# Reading an antibody interface with chorismate mutase

An arginine on a helix of Actinomycetes chorismate mutase lies between two loops of an antibody Fv, offering both a positive charge and a long stem to pack against. What should surround it?

Target: MPSVRAVRGATTVAEDTPRHIAAATRALVAELLVRNGLEREAVISLLFTCSPDLTSDTPALALREEGWEVPALCAADTAWAGAPGRTVRVLAHVTSFGPLAPVYLGDSAPTRPAQSPA

Starting Fv: VH: QVQLQQSGPRLVRPSQTLSLTCAISGDSIDNDKAFWSWIRQSPSRGLEWLGRTFPFNASYNYYAVSVKSRITVNPDTSRNQFTLQLNSVTPEDTALYYCARELLMLSGKYLFDYWGQGTLVTVSS VL: QSALTQPASVSGSPGQSITISCTGTSSDGGIIKYISWYQQHPDKAPKVLLYDVSKRPSGVSSRFSGSKSGNTASLTISGLQAEDQADYHCSSYVSVPRLVFGGGTKLTVL

Computed backbone of the complex, before any changes:
């Protein structure tokens, strides 16, 4: 029986432009689904965060351009000394039969334990 | 209609660098729904995906484990093309090389919908 | 050795139906989630035939259909025609984050 599970991901964004944020978000979400064998219908919700230096657009608009009506929210990352810049993070809640693997694109993998609820 | 046109040398000596170019028409390399890939084909290994580039973030450039230490795929947005560089080639790198557009849909599905014409590269002395 | 196993060859007569299988191996985490199929005529680049197991791009004949059961995907060609003589390749994104192709299947139309 499938259960509700959470999975994380992150990506770096080359420039603070709407196109770069949207392209990075699309790639991150697509890889999260592909690597975990998830269909769109398995995704319950997506919570995005952006580092403070990403101000030109919201990651959630990339989903709307694809016609995918999934509940999504975007929040600002907590700003702190040493926080990596130009980073989009995602927490996905999904239905899944088995464990899920996080997806970190580029140099976005955490260097210490995650601080977010998932 | 999208077309991919390949160019580059057909004979490369062992230990040298194989360099191929794929020129794109009918689409832009900065298409934010596409990755740009190289695939090769040999009788012994069949089709073998080598790697991809994503112009918006080089960190998304993934390479097959078998060639990871020797390969680079670079976009050139000003010329609407991308290149394959494979260093330190051996005769085992002799193959028919293809470039391809790789669509990775937001739904987590993929396909290689347009391919170049192929370039047979022979690595020998 | 590919993470996806296909028969090396299949054959059929005009008008018949044939099926080409593609099976994931346990060495790469084993379970295919979706599959794409490519047709390749001699001296030509591959051309996408099906994606997401069974979906046909515009311009692909409905004689080509796909299915998946367990860890085996199948391409079925109904009403076999001489022009179907080609190599057929499956491709999948397996549990290791990489794209793989099957070894390919040569279809001979008798």
């Amino acid at each position: 029986m499938p259960s509700v599970r959470a999975v994380r991901g992150a990506t770096t964004v080359a420039e603070d432009t709407p196109r770069h944020i949207a392209a990075a978000t699309r790639a991150l979400v697509a890889e999260l689904l592909v690597r975990n064998g998830l269909e769109r219908e398995a995704v319950i919700s997506l919570l995005f965060t952006c580092s403070p230096d990403l101000t030109s657009d919201t990651p959630a608009l990339a989903l709307r351009e694809e016609g995918w009506e999934v509940p999504a929210l975007c929040a600002a990352d907590t700003a702190w000394a040493g926080a990596p810049g130009r980073t989009v993070r995602v927490l996905a809640h999904v239905t899944s039969f088995g464990p899920l693997a996080p997806v970190y694109l580029g140099d976005s993998a955490p260097t210490r334990p995650a601080q977010s609820p998932a | 209609q999208v077309q991919l046109q390949q160019s580059g040398p057909r004979l490369v000596r062992p230990s040298q660098t194989l360099s191929l170019t794929c020129a794109i028409s009918g689409d832009s390399i900065d298409n934010d729904k596409a990755f740009w890939s190289w695939i090769r084909q040999s009788p012994s290994r069949g089709l073998e995906w080598l790697g991809r580039t994503f112009p918006f973030n080089a960190s998304y450039n993934y390479y097959a484990v078998s060639v990871k230490s020797r390969i680079t795929v670079n976009p050139d947005t000003s010329r609407n093309q991308f290149t394959l560089q494979l260093n330190s080639v051996t005769p085992e790198d002799t193959a028919l090389y293809y470039c391809a557009r790789e669509l990775l849909m937001l739904s987590g599905k993929y396909l290689f919908d347009y391919w170049g014409q192929g370039t047979l590269v022979t690595v020998s002395s | 050795q590919s993470a996806l196993t296909q028969p090396a060859s299949v054959s059929g007569s005009p008008g018949q139906s044939i099926t080409i299988s593609c099976t994931g191996t346990s060495s790469d985490g084993g379970i295919i989630k979706y599959i794409s199929w490519y047709q390749q005529h001699p001296d030509k680049a591959p051309k996408v035939l099906l994606y997401d197991v069974s979906k046909r791009p515009s311009g692909v004949s409905s004689r080509f259909s796909g299915s998946k059961s367990g860890n085996t995907a199948s391409l079925t060609i109904s009403g076999l025609q001489a022009e179907d003589q080609a190599d057929y390749h499956c491709s999948s994104y397996v549990s290791v984050p990489r794209l793989v192709f099957g070894g390919g299947t040569k279809l001979t139309v008798l």

All structures and binding outcomes here are computational estimates, and none has been measured. Binder residues are marked VH or VL; unmarked residues belong to the target. Numbering is sequential along each chain.

## 1. VH Phe54→Leu + Phe56→Asn + Ser59→His

In CDR-H2, VH Phe54 touches Ala23, VH Phe56 covers Arg19, His20 and Ala23, and VH Ser59 meets Gly106. Is this mutant an improvement or a regression?

Prediction: A large regression from the start, which remains the current lead. No reliable pose emerges. Removing two aromatic rings may strip packing from the helix.

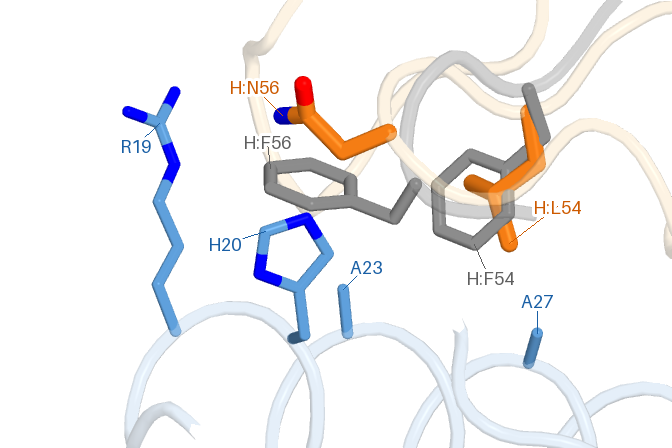
VH Phe56→Asn + Phe54→Leu near Arg19, His20 and Ala23, with old side chains gray, new ones orange and target residues blue. Each close-up shows one of several predicted models, with close polar atoms joined by dashes; the description keeps to bonds found in a majority of the models.

## 2. VH Phe56→Asn + Ser107→Gly

VH Phe56 covers the same helical patch, while VH Ser107 touches Arg40. What is the impact on binding strength?

Prediction: It decreases sharply, and the pose is uncertain. Suspicion falls on the recurring VH Asn56, a poor source of nonpolar contact, though it is never tested alone.

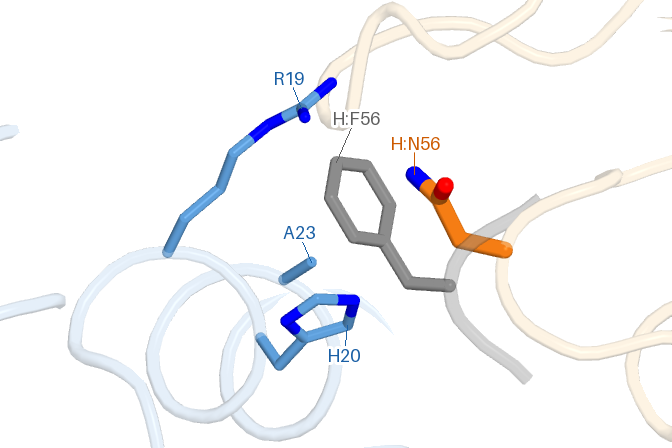
VH Phe56→Asn beside Arg19, His20 and Ala23.

## 3. VL Gly30→Arg + Tyr34→Phe

In CDR-L1, VL Gly30 has no steady partner and VL Tyr34 rests on Val34. Do these edits compromise binding?

Prediction: No, they improve it, and this becomes the current lead. VL Arg30 reaches Asn36 and hydrogen-bonds to the Pro99 backbone, while VL Phe34 meets Gly37. The added reach may help, as may VL Asp52 no longer sitting near the like-charged Glu39.

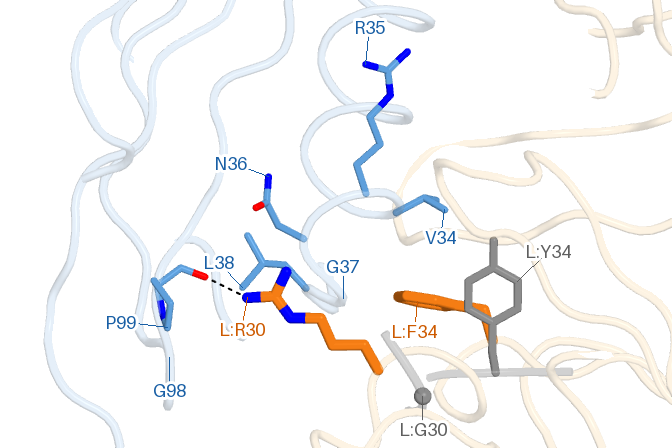
VL Gly30→Arg + Tyr34→Phe near Val34, Asn36, Gly37 and Pro99.

## 4. VH Asp32→Gln + VH Leu106→Glu + VL Arg30→Tyr

VH Asp32 engages Arg19 and Arg26, and VL Arg30 holds Asn36 and Pro99. In CDR-H3, VH Leu106 nestles among Arg26, Val29, Ala30, Leu63, Glu66 and Trp68. How would this mutant fare?

Prediction: Likely far worse, with no dependable pose. A carboxylate in a largely hydrophobic pocket beside Glu66 is a plausible cause, but all three edits could contribute.

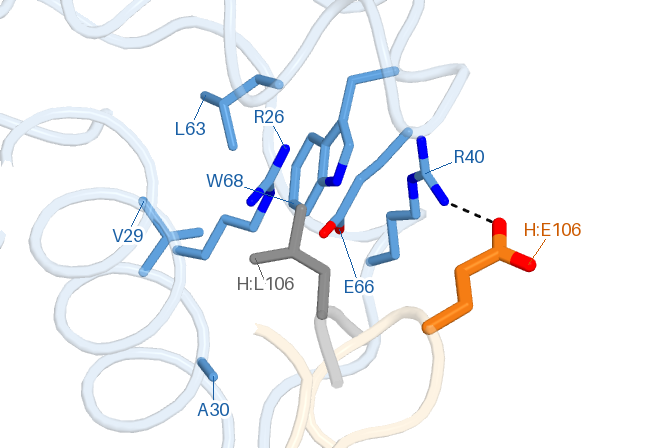
VH Leu106→Glu among Val29, Leu63, Glu66 and Trp68.

## 5. VH Asp32→Tyr + Ser107→Leu

VH Asp32 makes a salt bridge with Arg19 and a backbone hydrogen bond to Arg26; VH Ser107 touches Arg40. Is binding up, down or flat?

Prediction: Flat, so the current lead stays. VH Tyr32 lies along Arg19, Ala22, Ala23 and Arg26 and hydrogen-bonds to Glu65, while VH Leu107 adds Trp68. New packing may offset the lost salt bridge.

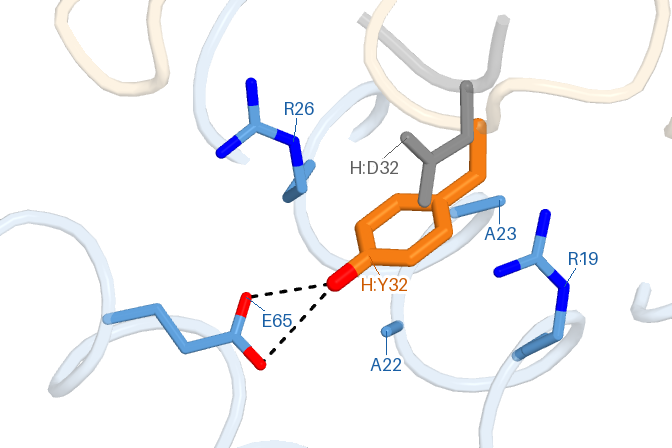
VH Asp32→Tyr near Arg19, Arg26 and Glu65.

## 6. VH Asp30→Gln + Asp32→Glu

Both CDR-H1 aspartates pair with Arg19. What do these edits do to the strength of the complex?

Prediction: Nothing notable, and neither is kept. VH Gln30 retains only the backbone hydrogen bond to Arg19, while VH Glu32 pairs with that arginine and touches Ala23. A second acid here seems dispensable.

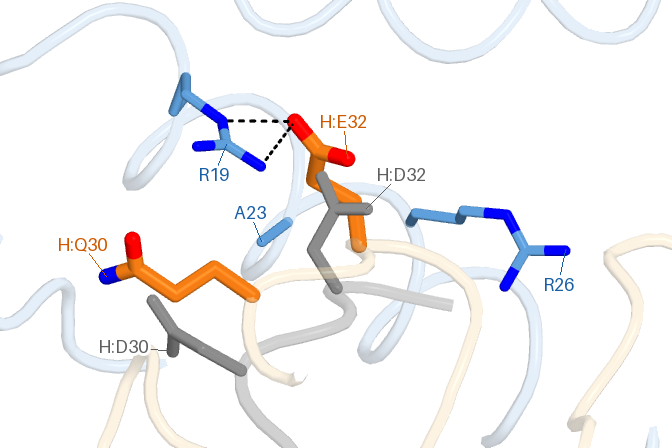
VH Asp30→Gln + Asp32→Glu beside Arg19, Ala23 and Arg26.

## 7. VH Asp32→Lys + Gly108→Leu

VH Asp32 engages Arg19 and Arg26, and VH Gly108 grazes Val34. Does binding improve or regress?

Prediction: It regresses badly, leaving no trustworthy pose. Lysine may repel the two arginines, and replacing glycine may strain CDR-H3.

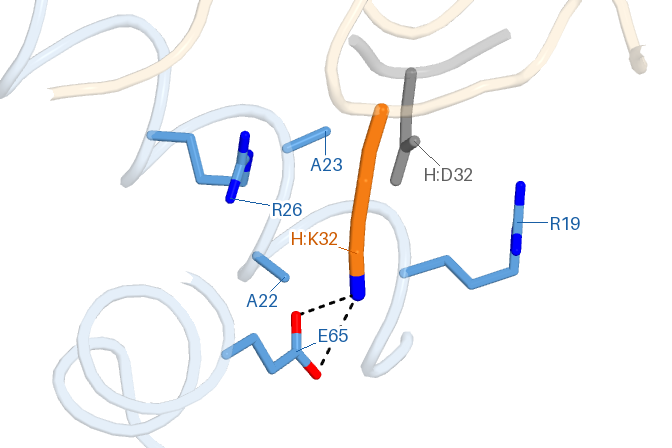
VH Asp32→Lys near Arg19, Arg26 and Glu65.

## 8. VH Phe56→Thr + VL Arg98→His

VH Phe56 covers Arg19, His20 and Ala23, while VL Arg98 in CDR-L3 pairs with Glu31. How does binding strength respond?

Prediction: It is essentially unaffected, and the current lead stands. The Glu31 bridge goes and VH Thr56 touches only His20, but VH Asp32 and VH Tyr60 gain packing. Threonine's methyl group may preserve enough nonpolar contact.

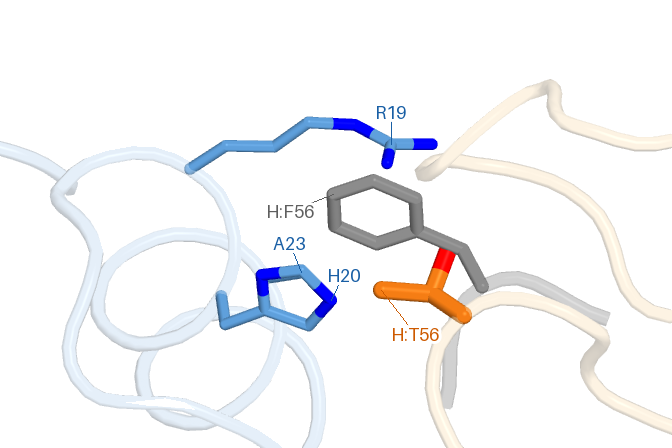
VH Phe56→Thr beside Arg19, His20 and Ala23.

## 9. VH Lys33→Arg + VH Phe56→Leu + VL Phe34→Thr

VH Lys33 leans on Arg26, VH Phe56 on the His20 patch, and VL Phe34 on Gly37. Does this combination compromise binding?

Prediction: No, it is an improvement, and all three edits carry forward. VH Arg33 bridges to Glu66 despite the nearby charge of Arg26, VH Leu56 keeps Arg19 and His20, and VL Thr34 brushes Val34. VH Lys109 also pairs with Glu39. The salt bridges may explain the gain, though no edit is isolated.

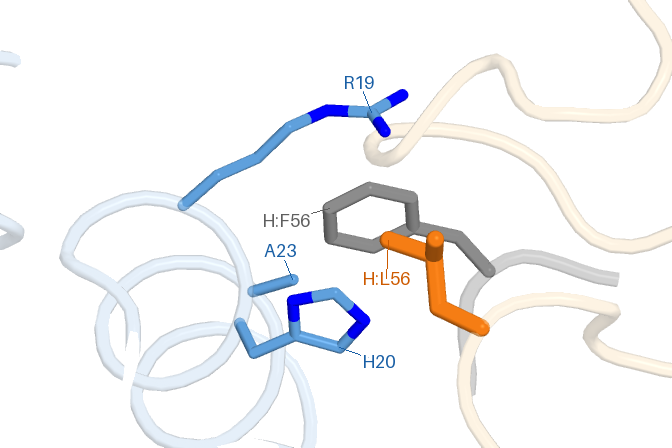
VH Phe56→Leu beside Arg19, His20 and Ala23.

## 10. VH Asn31→Asp + VH Leu56→Gly + VL Tyr93→Phe

VH Asn31 skims Arg19, VH Leu56 rests against Arg19 and His20, and VL Tyr93 meets Val34. How would a binder with these edits fare?

Prediction: Likely far worse than the current lead, with its placement unresolved. Glycine leaves no side chain to cover His20, which may account for part of the loss.

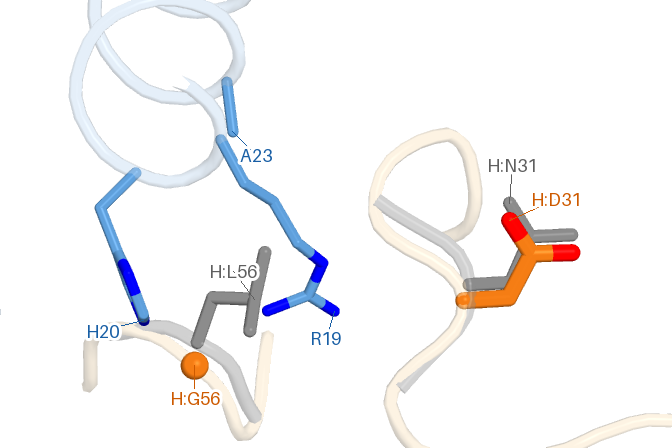
VH Leu56→Gly + Asn31→Asp near Arg19, His20 and Ala23.

## 11. VH Leu104→Trp + Lys109→His

VH Leu104 sits over Ala27 and Ala30, and VH Lys109 pairs with Glu39. Up, down or flat for binding?

Prediction: Down. VH Trp104 adds contact with Arg26, but VH His109 loses the salt bridge and VH Tyr60 loses its hydrogen bond to the Thr12 backbone. Extra bulk apparently fails to repay those polar losses.

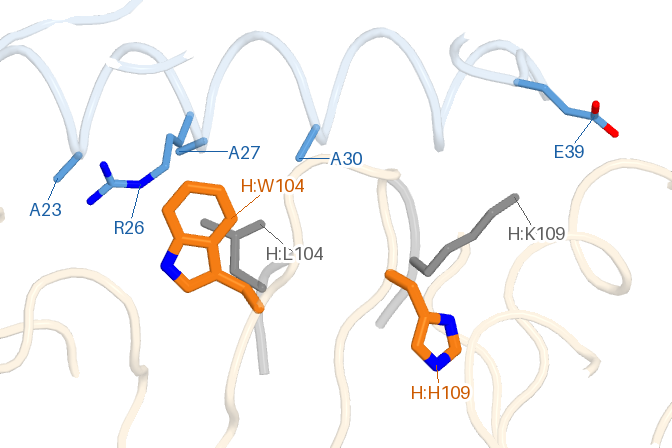
VH Leu104→Trp + Lys109→His near Arg26, Ala27, Ala30 and Glu39.

## 12. VH Glu102→Asp + Leu106→Phe

VH Glu102 makes no lasting target contact; VH Leu106 occupies the pocket of Arg26, Val29, Leu63, Glu66 and Trp68. What do these edits do to the complex?

Prediction: They strengthen it, and this becomes the current lead. VH Phe106 touches the same residues, perhaps filling the space more fully, and VL Tyr93 gains a hydrogen bond to Glu31. VH Asp102 still lacks a target partner but could act indirectly.

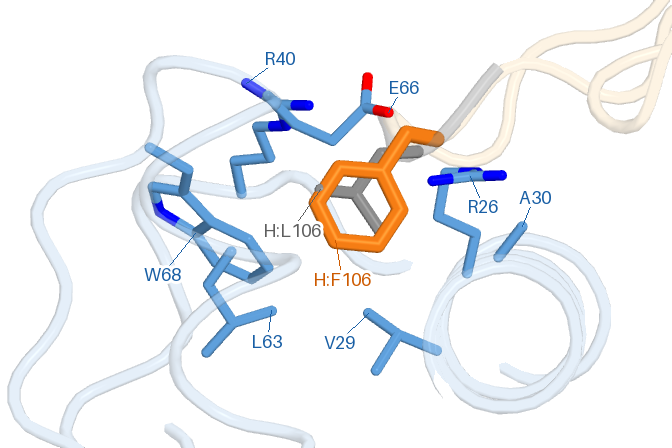
VH Leu106→Phe among Arg26, Val29, Leu63 and Trp68.

## 13. VH Gly108→His + VL Arg30→Val

VH Gly108 lightly contacts Ala30, Leu33 and Val34, while VL Arg30 now just brushes Arg35, Asn36 and Pro99. Improvement or regression?

Prediction: A regression. Neither new side chain holds the target steadily. Contacts shift elsewhere, and the bond from VL Tyr93 to Glu31 disappears, suggesting that these positions influence how neighboring loops sit.

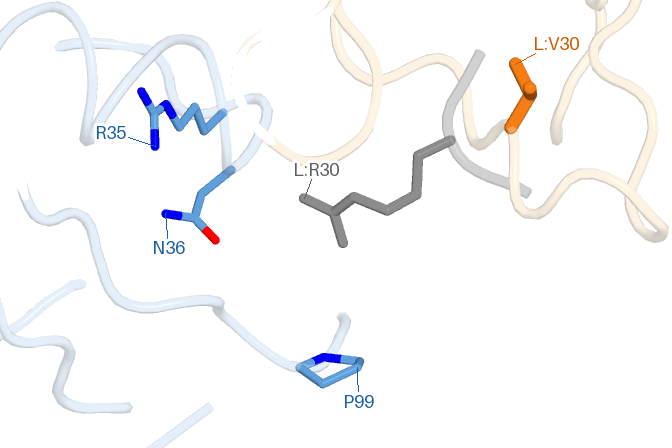
VL Arg30→Val near Arg35, Asn36 and Pro99.

## 14. VH Asp32→Asn + Leu56→Asp

VH Asp32 now forms salt bridges with both Arg19 and Arg26, and VH Leu56 covers Arg19 and His20. What happens to binding strength?

Prediction: It decreases greatly. VH Asn32 merely touches Ala23, while VH Asp56 pairs with Arg19 and meets Ala23 but leaves His20. The relocated charge seems a poor substitute for the original bridges and nonpolar packing.

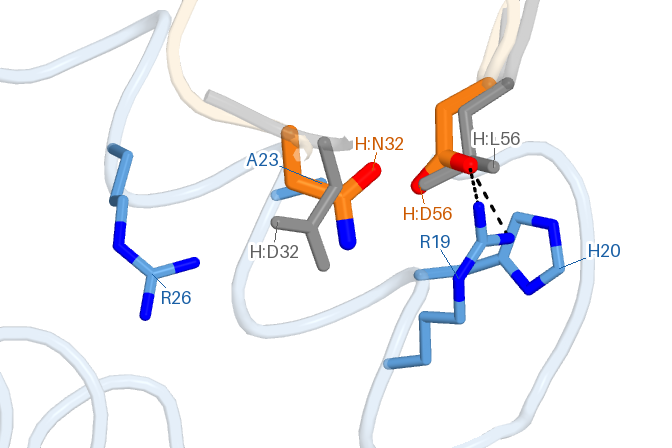
VH Leu56→Asp + Asp32→Asn beside Arg19, His20, Ala23 and Arg26.

## 15. VH Asp32→Val + VL Tyr93→Leu

VH Asp32 pairs with both arginines; VL Tyr93 hydrogen-bonds to Glu31 and lies against Val34. Do these edits compromise binding?

Prediction: Yes, severely, and no convincing pose results. Neither replacement can supply those polar side-chain interactions, so two separate patches may weaken together.

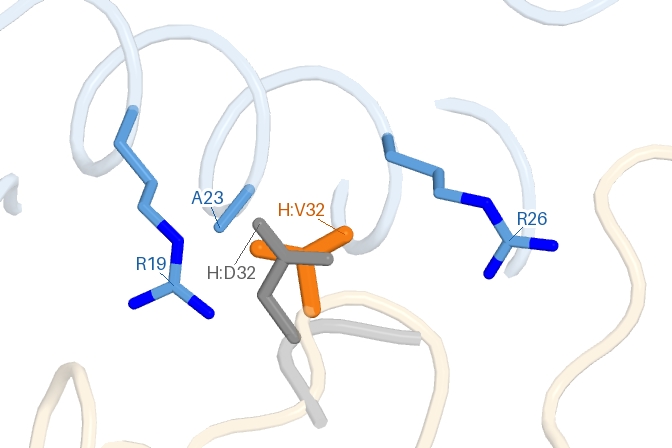
VH Asp32→Val near Arg19, Ala23 and Arg26.

## 16. VH Tyr60→Met + Ser107→Thr + Lys109→Pro

VH Tyr60 hydrogen-bonds to Thr11 and the Thr12 backbone while touching Ala27 and Leu105. VH Ser107 meets Arg40, and VH Lys109 pairs with Glu39. How would this mutant fare?

Prediction: Likely worse. VH Met60 preserves packing without the hydrogen bonds, VH Thr107 keeps Arg40, and VH Pro109 trades the salt bridge for contact with Val34. The polar losses are the likely cost.

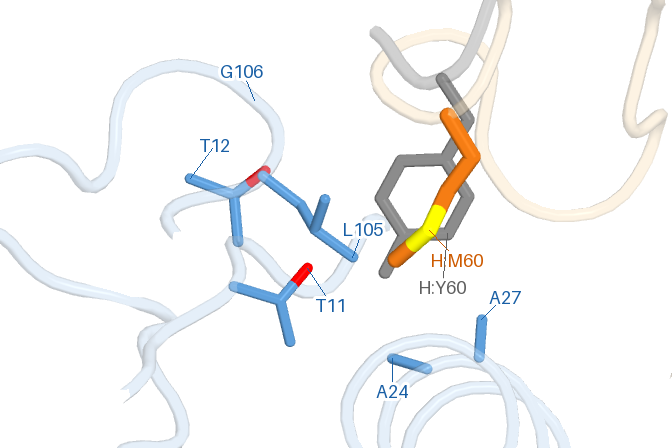
VH Tyr60→Met near Thr11, Thr12, Ala27 and Leu105.

## What the target wants

Mutant 12 is the best overall, with predicted binding far better than the start. It carries VH Lys33→Arg + Phe56→Leu + Glu102→Asp + Leu106→Phe and VL Gly30→Arg + Tyr34→Thr.

Final Fv: VH: QVQLQQSGPRLVRPSQTLSLTCAISGDSIDNDRAFWSWIRQSPSRGLEWLGRTFPLNASYNYYAVSVKSRITVNPDTSRNQFTLQLNSVTPEDTALYYCARDLLMFSGKYLFDYWGQGTLVTVSS VL: QSALTQPASVSGSPGQSITISCTGTSSDGRIIKTISWYQQHPDKAPKVLLYDVSKRPSGVSSRFSGSKSGNTASLTISGLQAEDQADYHCSSYVSVPRLVFGGGTKLTVL

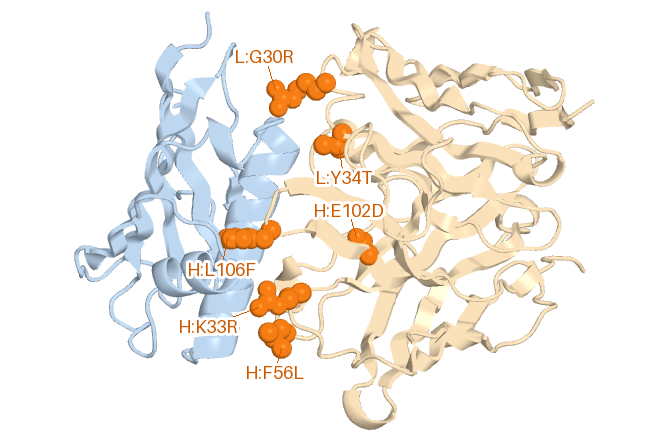
The final complex, with the target pale blue, the binder pale orange and side chains that differ from the start as orange spheres.

Because edits come in groups, preferences at single positions are inferences. The predictions favor a hydrophobic center: phenylalanine at VH 106 in the pocket beside Arg26, leucine at VH 104 against the helix, and some nonpolar surface at VH 56 over His20, where leucine serves and threonine is tolerated.

Around that center, they favor matched polar partners: VH Asp32 for Arg19 and Arg26 (glutamate or tyrosine is also tolerated), VH Arg33 for Glu66, and VH Lys109 for Glu39. Tyrosines at VH 60 and VL 93 combine packing with hydrogen bonds, and arginine suits the edge at VL 30.

They disfavor an acid at VH 106, lysine at VH 32, asparagine, aspartate or glycine at VH 56, and bulky replacements for VH Gly108.